Design review of a minibinder against a phage head-tail connector protein

The target was the phage head-tail connector protein from Methanobrevibacter sp.

Target sequence: MSYENIYPVESDIKAMVKLTDDSLTDDLIEVSMKNADNTINNALDEYDLPTYKHGDENIPNVLVTVGNYLAVSDIHQALDGTDDRSTNELGYNEKAMDMLERYIRGQCEQLATTSLKQKSPYAYSKSPSARQLHLR

Starting binder sequence: HSSSSKIYVAIYVHTPKSGKKAILIIIILRDDGTEEKISLDFDKDKNLSYSSEDNDVTIEPDGDDYKMTIKVDDVEYSVTFSFDESIIVEFN

Nothing was measured at the bench, and every structure and effect on binding described here was a computed prediction.

1. I25M replaced an isoleucine in strand 2 of the binder. The starting design had no reliable placement on the target, so Ile25 had no known partners. Predicted affinity fell, and the change was dropped. The mutant could not be placed either, leaving no contacts to explain the loss.

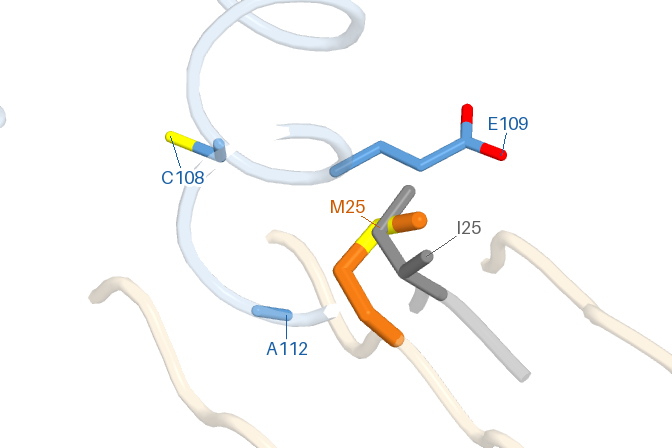
The I25M change is shown with the old side chain in gray, the new one in orange, and target residues Cys108, Glu109 and Ala112 in blue. Only one of the repeated predictions is pictured each time, with dashes for its possible hydrogen bonds; the description keeps to bonds found in a majority of the models.

2. I25K put a long, positively charged side chain at the same position. This mutant underperformed the parent sequence in silico and was discarded. Its placement remained uncertain, though lysine, like methionine, lacks the branching at the beta carbon that suits isoleucine to a strand.

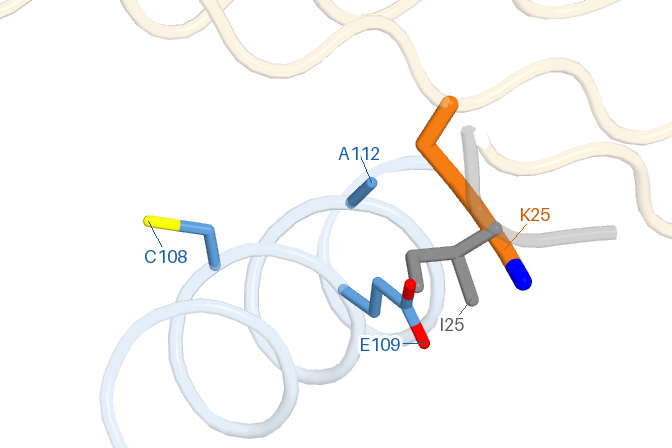
The I25K change is shown with target residues Cys108, Glu109 and Ala112.

3. Y12F+I23L+I25M removed a hydroxyl from binder strand 1 and exchanged two isoleucines in strand 2, none with assignable contacts. The result was a predicted loss, and the parent sequence stayed. No dependable complex emerged; I25M had been unfavorable alone and may have contributed here.

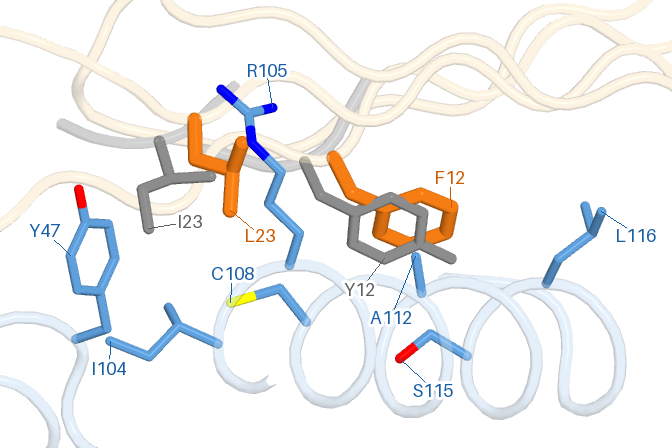
I23L and Y12F are shown with target residues including Tyr47, Arg105, Cys108, Ser115 and Leu116.

4. I25R+S78Y+T80W+V89Q placed arginine in binder strand 2, two aromatic rings in strand 6 and glutamine in strand 7. What the old residues touched was unknown. Predicted affinity fell, and none of the changes was kept. With the binding geometry still unresolved, the cause could not be traced.

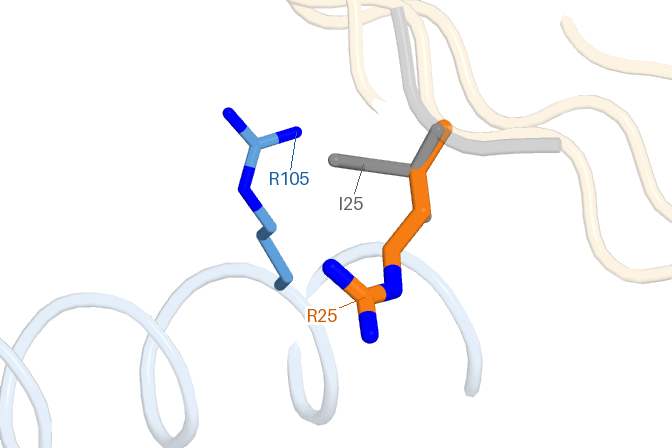
The I25R change is shown with target residue Arg105.

5. P16M+K17N+S18Y+E90I rewrote the binder loop between strands 1 and 2 and removed a negative charge from strand 7, again at positions without established partners. The mutant underperformed in silico and was set aside. It found no convincing position on the target, so contacts offered no explanation.

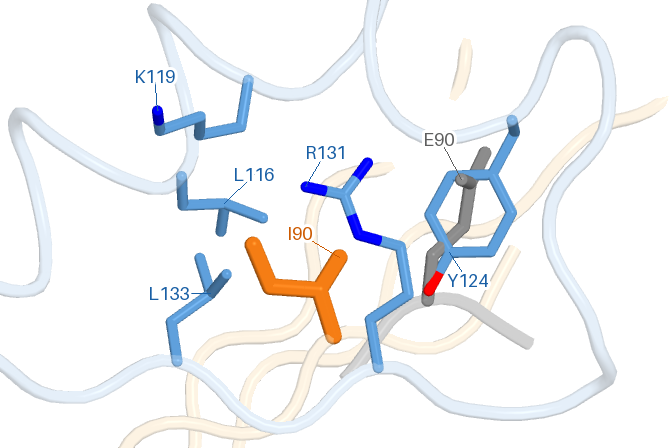
The E90I change is shown with target residues Leu116, Lys119, Tyr124, Arg131 and Leu133.

6. L29I exchanged binder Leu29, a strand 2 residue with no established partners, for its isomer. Predicted affinity rose, and the mutant became the parent sequence. The binder could now be placed with confidence, with Ile29 resting against target Leu116. Beta branching may have steadied the strand while presenting a nonpolar surface to that leucine.

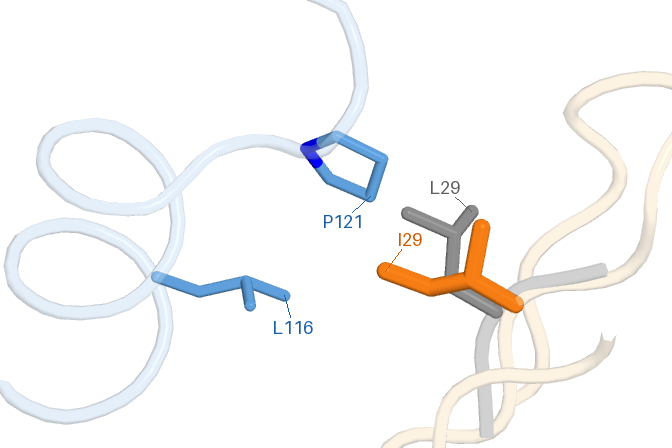
The L29I change is shown with target residues Leu116 and Pro121.

7. S2N+H14F changed binder Ser2, a loop residue without lasting target contact, and His14 in strand 1, which lay against target Cys108 and hydrogen-bonded to its backbone. A large predicted gain followed, and both changes were carried forward. The binder shifted, its Phe14 meeting target Cys108 and Leu111 and its Ile25 also reaching Cys108, while its Asn2 stayed unengaged. Although H14F was not tested alone, a plausible reading was that this nonpolar patch of helix suited a hydrophobic ring better than a polar one.

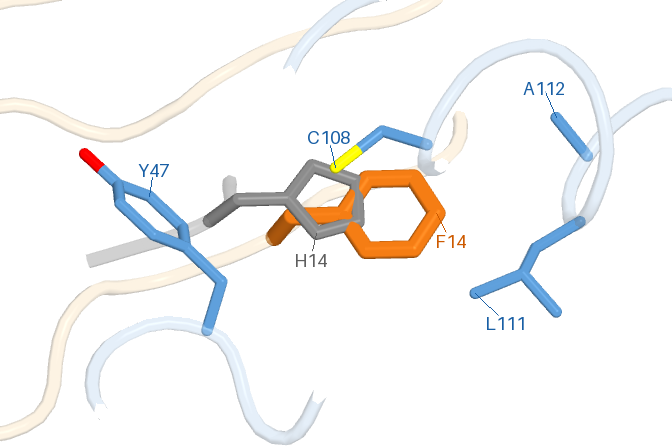
The H14F change is shown with target residues Tyr47, Cys108, Leu111 and Ala112.

8. K67R+T80I altered binder strands 5 and 6, where neither old residue had a persistent target partner. Predicted affinity was about level, and the parent sequence was retained. In a shifted complex, binder Ile80 touched target Arg131, while binder Asp41 approached the similarly charged target Glu101. The added contact and the repulsion may have offset each other, or both may have mattered little.

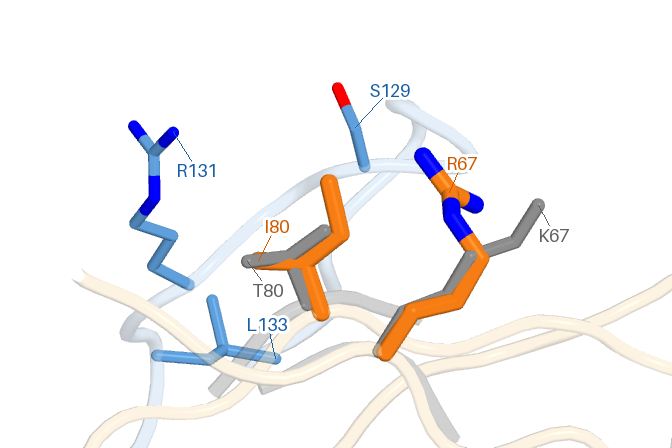
T80I and K67R are shown with target residues Ser129, Arg131 and Leu133.

9. P16Y+I25L replaced binder Pro16, which nestled from its loop against target Glu46 and Tyr47, and binder Ile25, which lay on target Cys108, Glu109 and Ala112. Predicted affinity fell sharply, and the pair was rejected. The binder no longer had a reliable placement. Losing proline's rigidity, the strand's beta branching or both could have been responsible.

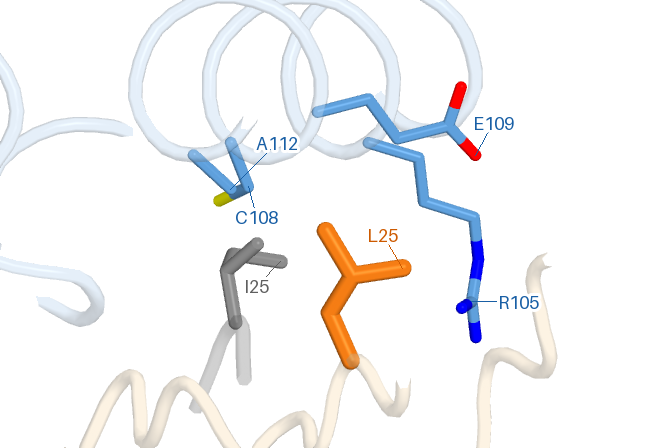
The I25L change is shown with target residues Arg105, Cys108, Glu109 and Ala112.

10. F14Y+K21Y+Y77R+I88Q spanned four binder strands. Phe14 had contacted target Cys108 and Leu111, the backbone of Lys21 in strand 2 had hydrogen-bonded to target Tyr47, and Ile88 in strand 7 had touched target Leu116; binder Tyr77 in strand 6 had no regular partner. The mutant underperformed in silico and was dropped. In the repositioned binder, Tyr14 kept the ring contacts and hydrogen-bonded to the backbone of target Cys108 and Ala112, and Lys37 bonded to target Thr113. However, binder Tyr21 only grazed target Tyr47, and binder Gln88 met target Lys119 instead of Leu116. The new hydrogen bonds apparently did not compensate, though no single change could be blamed.

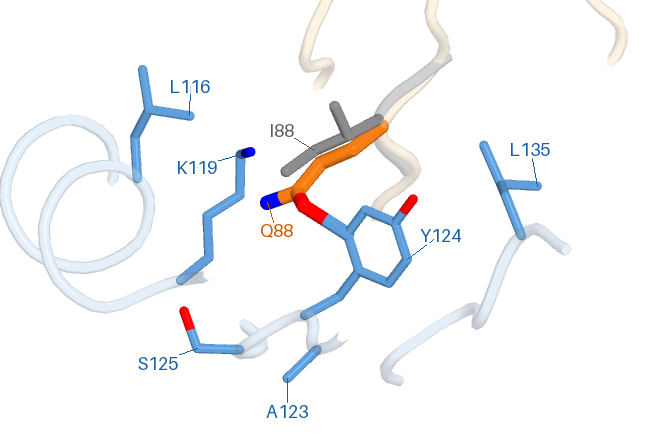
The I88Q change is shown with target residues including Leu116, Lys119, Ala123 and Tyr124.

11. T15E added a negative charge at binder Thr15, a loop residue that only brushed target Glu46 and Tyr47. The prediction was essentially unchanged, so the parent sequence stood. Although the binder moved, Glu15 was just as peripheral, suggesting that this side chain contributed little.

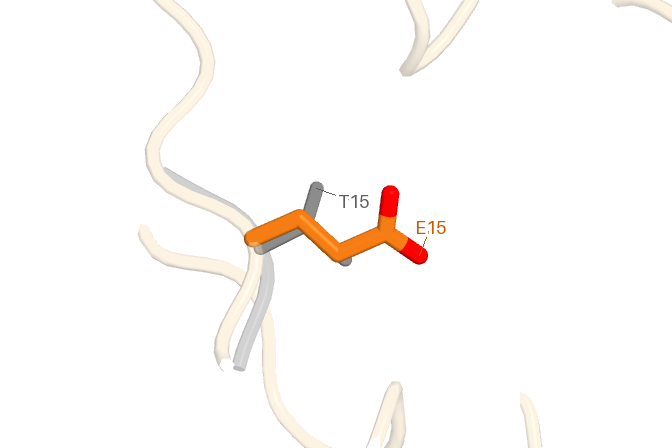
The T15E change is shown, with no target residue near enough to be drawn.

12. P16F+E76Q+E85Y+F91S replaced binder Pro16, the neighbor of target Glu46 and Tyr47, along with three binder residues lacking stable target contacts, in strand 6, a loop and strand 7. The predicted loss was large, and nothing was carried forward. The complex could no longer be modelled with confidence. Removal of the proline was the feature shared with mutant 9, although losing the bulky Phe91 might also have disturbed the binder's fold.

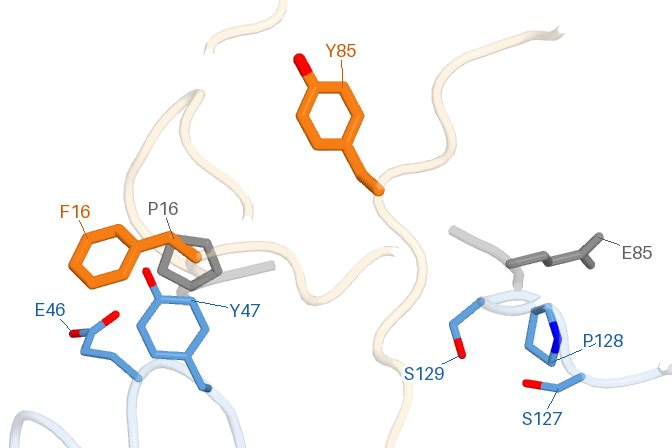
P16F and E85Y are shown with target residues Glu46, Tyr47, Ser127, Pro128 and Ser129.

13. K6A+Y8L+D41M changed three binder residues: Lys6 in a loop, without a lasting partner; Tyr8 in strand 1, which skimmed target Tyr122; and Asp41 in strand 3, which formed a salt bridge with target Arg105. This mutant outperformed the parent sequence in silico and replaced it. The binder resettled, with Leu8 and Ala10 against target Leu116, Met41 along target Glu101 and Arg105, and Lys37 hydrogen-bonded to target Thr113. Binder Ile29 and Ser39 lost their packing against target Leu116 and Arg105, respectively. Better coverage of the leucine may have helped, as may removing an acid near target Glu101, but these effects were not separated.

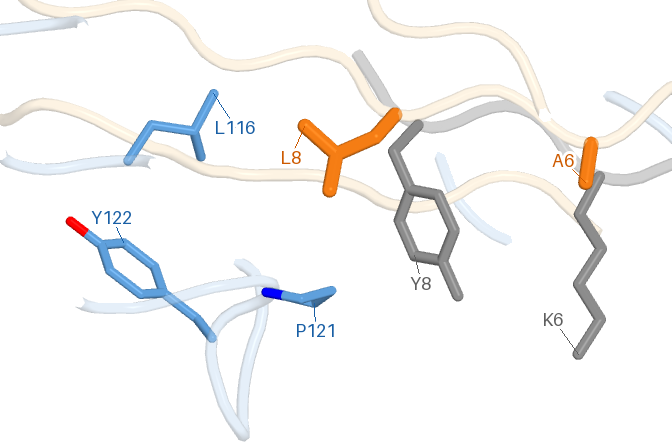
Y8L and K6A are shown with target residues Leu116, Pro121 and Tyr122.

14. T15E+K37R+S39A combined the earlier loop change with two in binder strand 3. Lys37 had made a salt bridge to target Glu109 and a hydrogen bond to target Thr113, while binder Thr15 and Ser39 lightly touched target Glu46 and Arg105, respectively. Predicted affinity fell, and the set was discarded. Binder Arg37 kept the salt bridge without the hydrogen bond, and binder Ala39 leaned on target Arg105. After a shift, binder Glu15, Ile11 and Tyr12 engaged the target's tail between Ser129 and Leu133, but Tyr12 lost its bond to target Ser115 and binder Ile88 left target Leu116. Since T15E alone had been neutral in an earlier parent sequence, the strand changes were the likelier cause.

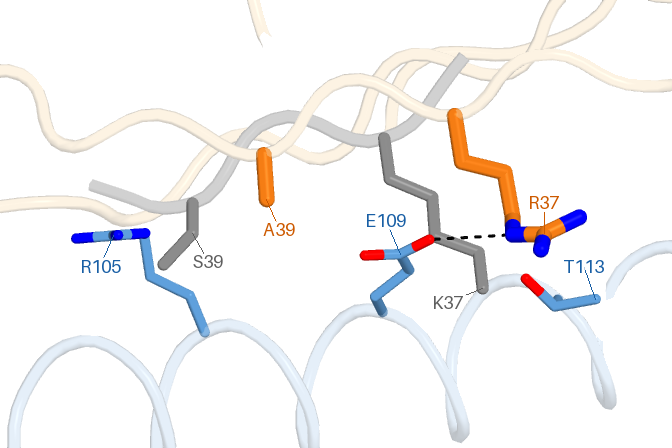
K37R and S39A are shown with target residues Arg105, Glu109 and Thr113.

15. F14K put lysine in place of the binder ring covering target Cys108, Leu111 and Ala112. It brought a predicted loss, and phenylalanine stayed. Binder Lys14 turned to target Tyr47 and formed a salt bridge with target Asp48. The displaced binder gained contacts with target Glu109 and Leu116, but its Tyr12 lost hydrogen bonds to target Ser115 and Leu116. This isolated change suggested that covering the nonpolar patch was worth more than an ion pair nearby.

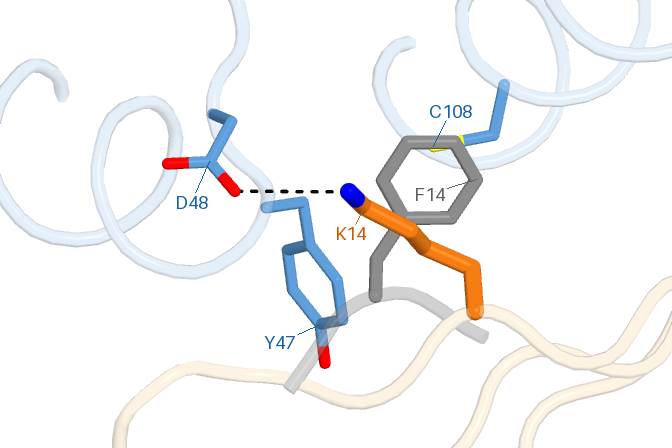
The F14K change is shown with target residues Tyr47, Asp48 and Cys108.

16. F81E+E85Q altered binder strand 6 and the following loop, where neither residue consistently touched the target. The mutant roughly matched the parent sequence in silico and was not adopted. Neither new residue engaged the target, but the binder moved: Tyr12 traded its hydrogen bonds for one to the backbone of target Ala112, Ile29 replaced Ala10 against target Leu116, and Glu90 reached target Lys119. These arrangements seemed about equivalent.

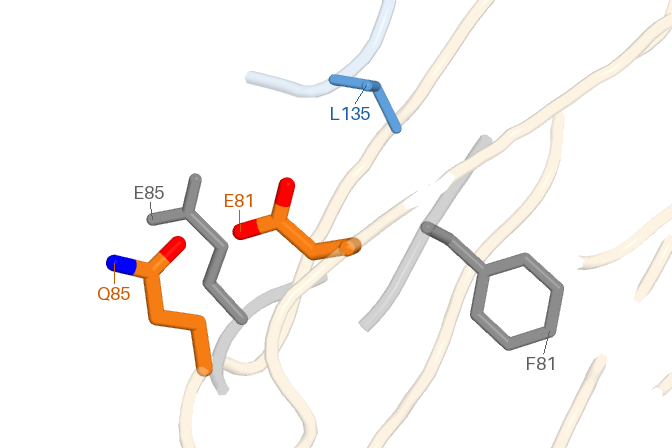
E85Q and F81E are shown with target residue Leu135.

17. K17F+V89A changed binder Lys17, a loop residue with salt bridges to target Asp45 and Asp48 and backbone hydrogen bonds to target Glu46, and binder Val89 in strand 7, which had no persistent target contact. Predicted affinity fell steeply, and both changes were rejected. Binder Phe17 hardly reached target Glu46, and binder Ala89 remained unengaged. As the binder shifted, Ser18 lost its backbone bond to target Glu46, Ala10 left target Leu116, and Tyr12 exchanged its bond to target Ser115 for one to the Ala112 backbone. The likeliest cause was that an uncharged ring could not complement the acidic patch, though V89A may have contributed through the fold.

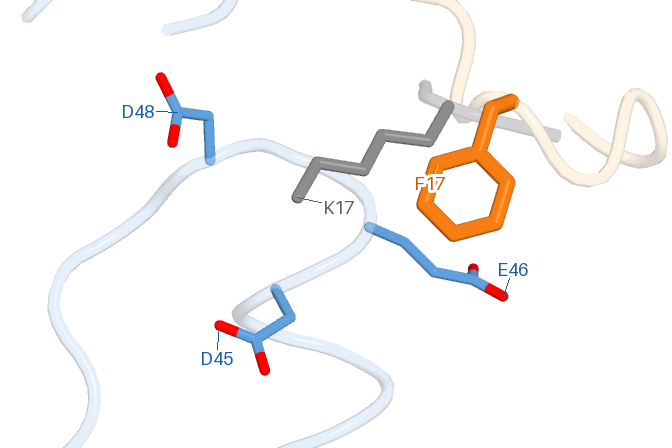
The K17F change is shown with target residues Asp45, Glu46 and Asp48.

18. K21R+I23V+I25V+D31A made three conservative changes in binder strand 2 and replaced a loop aspartate with no regular target partner. The binder's Lys21 backbone had bonded to target Tyr47, its Ile23 had touched target Tyr47, Arg105 and Cys108, and its Ile25 had met target Cys108, Glu109 and Ala112. Predicted affinity rose, and all four were kept. Binder Arg21 retained the backbone bond and added a salt bridge to target Glu101, while both valines preserved their predecessors' partners and Ala31 stayed unengaged. With a shift, binder Ser39 met target Arg105 and hydrogen-bonded to target Glu109, against which binder Lys37 no longer rested. The new ion pair may have helped, as may a closer fit from smaller side chains that were still beta-branched.

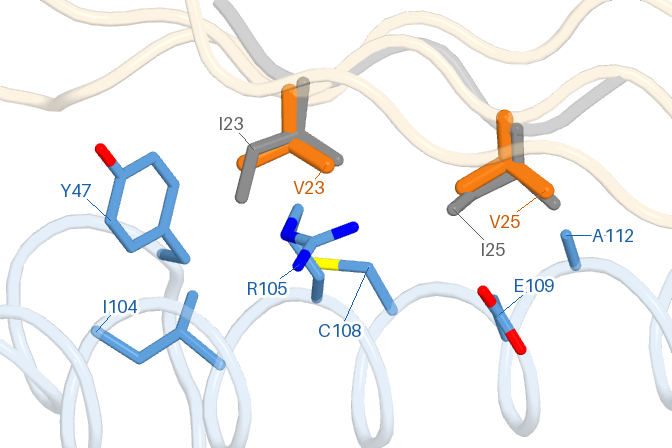
I23V and I25V are shown with target residues Tyr47, Ile104, Arg105, Cys108, Glu109 and Ala112.

Mutant 18 was the best design overall and far outperformed the start in silico. It carried S2N+K6A+Y8L+H14F+K21R+I23V+I25V+L29I+D31A+D41M.

Final binder sequence: HNSSSAILVAIYVFTPKSGKRAVLVIIIIRADGTEEKISLMFDKDKNLSYSSEDNDVTIEPDGDDYKMTIKVDDVEYSVTFSFDESIIVEFN

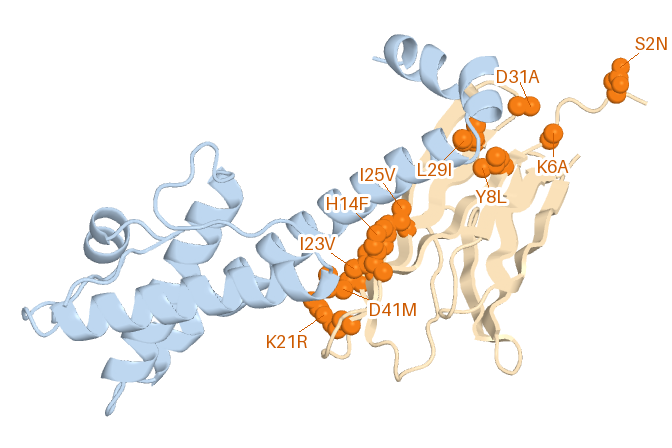
The whole final complex is shown with the target in pale blue, the binder in pale orange, and side chains differing from the start as orange spheres.

The predictions favored a binder sheet laying mostly nonpolar side chains along the target's helical surface from Glu101 to Lys119. Binder position 14 did best with phenylalanine over target Cys108, Leu111 and Ala112. Binder positions 23 and 25 suited compact, beta-branched residues, and methionine at 41 lay across target Glu101, Ile104 and Arg105. Binder Leu8, Ala10, Tyr12, Ile27 and Ile88 surrounded target Leu116, while binder Ile29 ended up against target Tyr124.

Polar contacts bordered this surface. The favored binder loop kept a rigid Pro16 and a positive Lys17 at the target's acidic Asp45, Glu46 and Asp48, supported by hydrogen bonds from binder Ser18 and Gly19. Binder Arg21 paired with target Glu101, and binder Glu35, Lys37 and Ser39 hydrogen-bonded to target Tyr124, Thr113 and Glu109, respectively.

The predictions argued against lysine at binder position 14, side chains without beta branching at 25, and replacement of Pro16 or Lys17, although the loop evidence, like most of the preferences above, came from combined changes. Mutants that added contacts with the target's tail around Arg131 showed no predicted gain.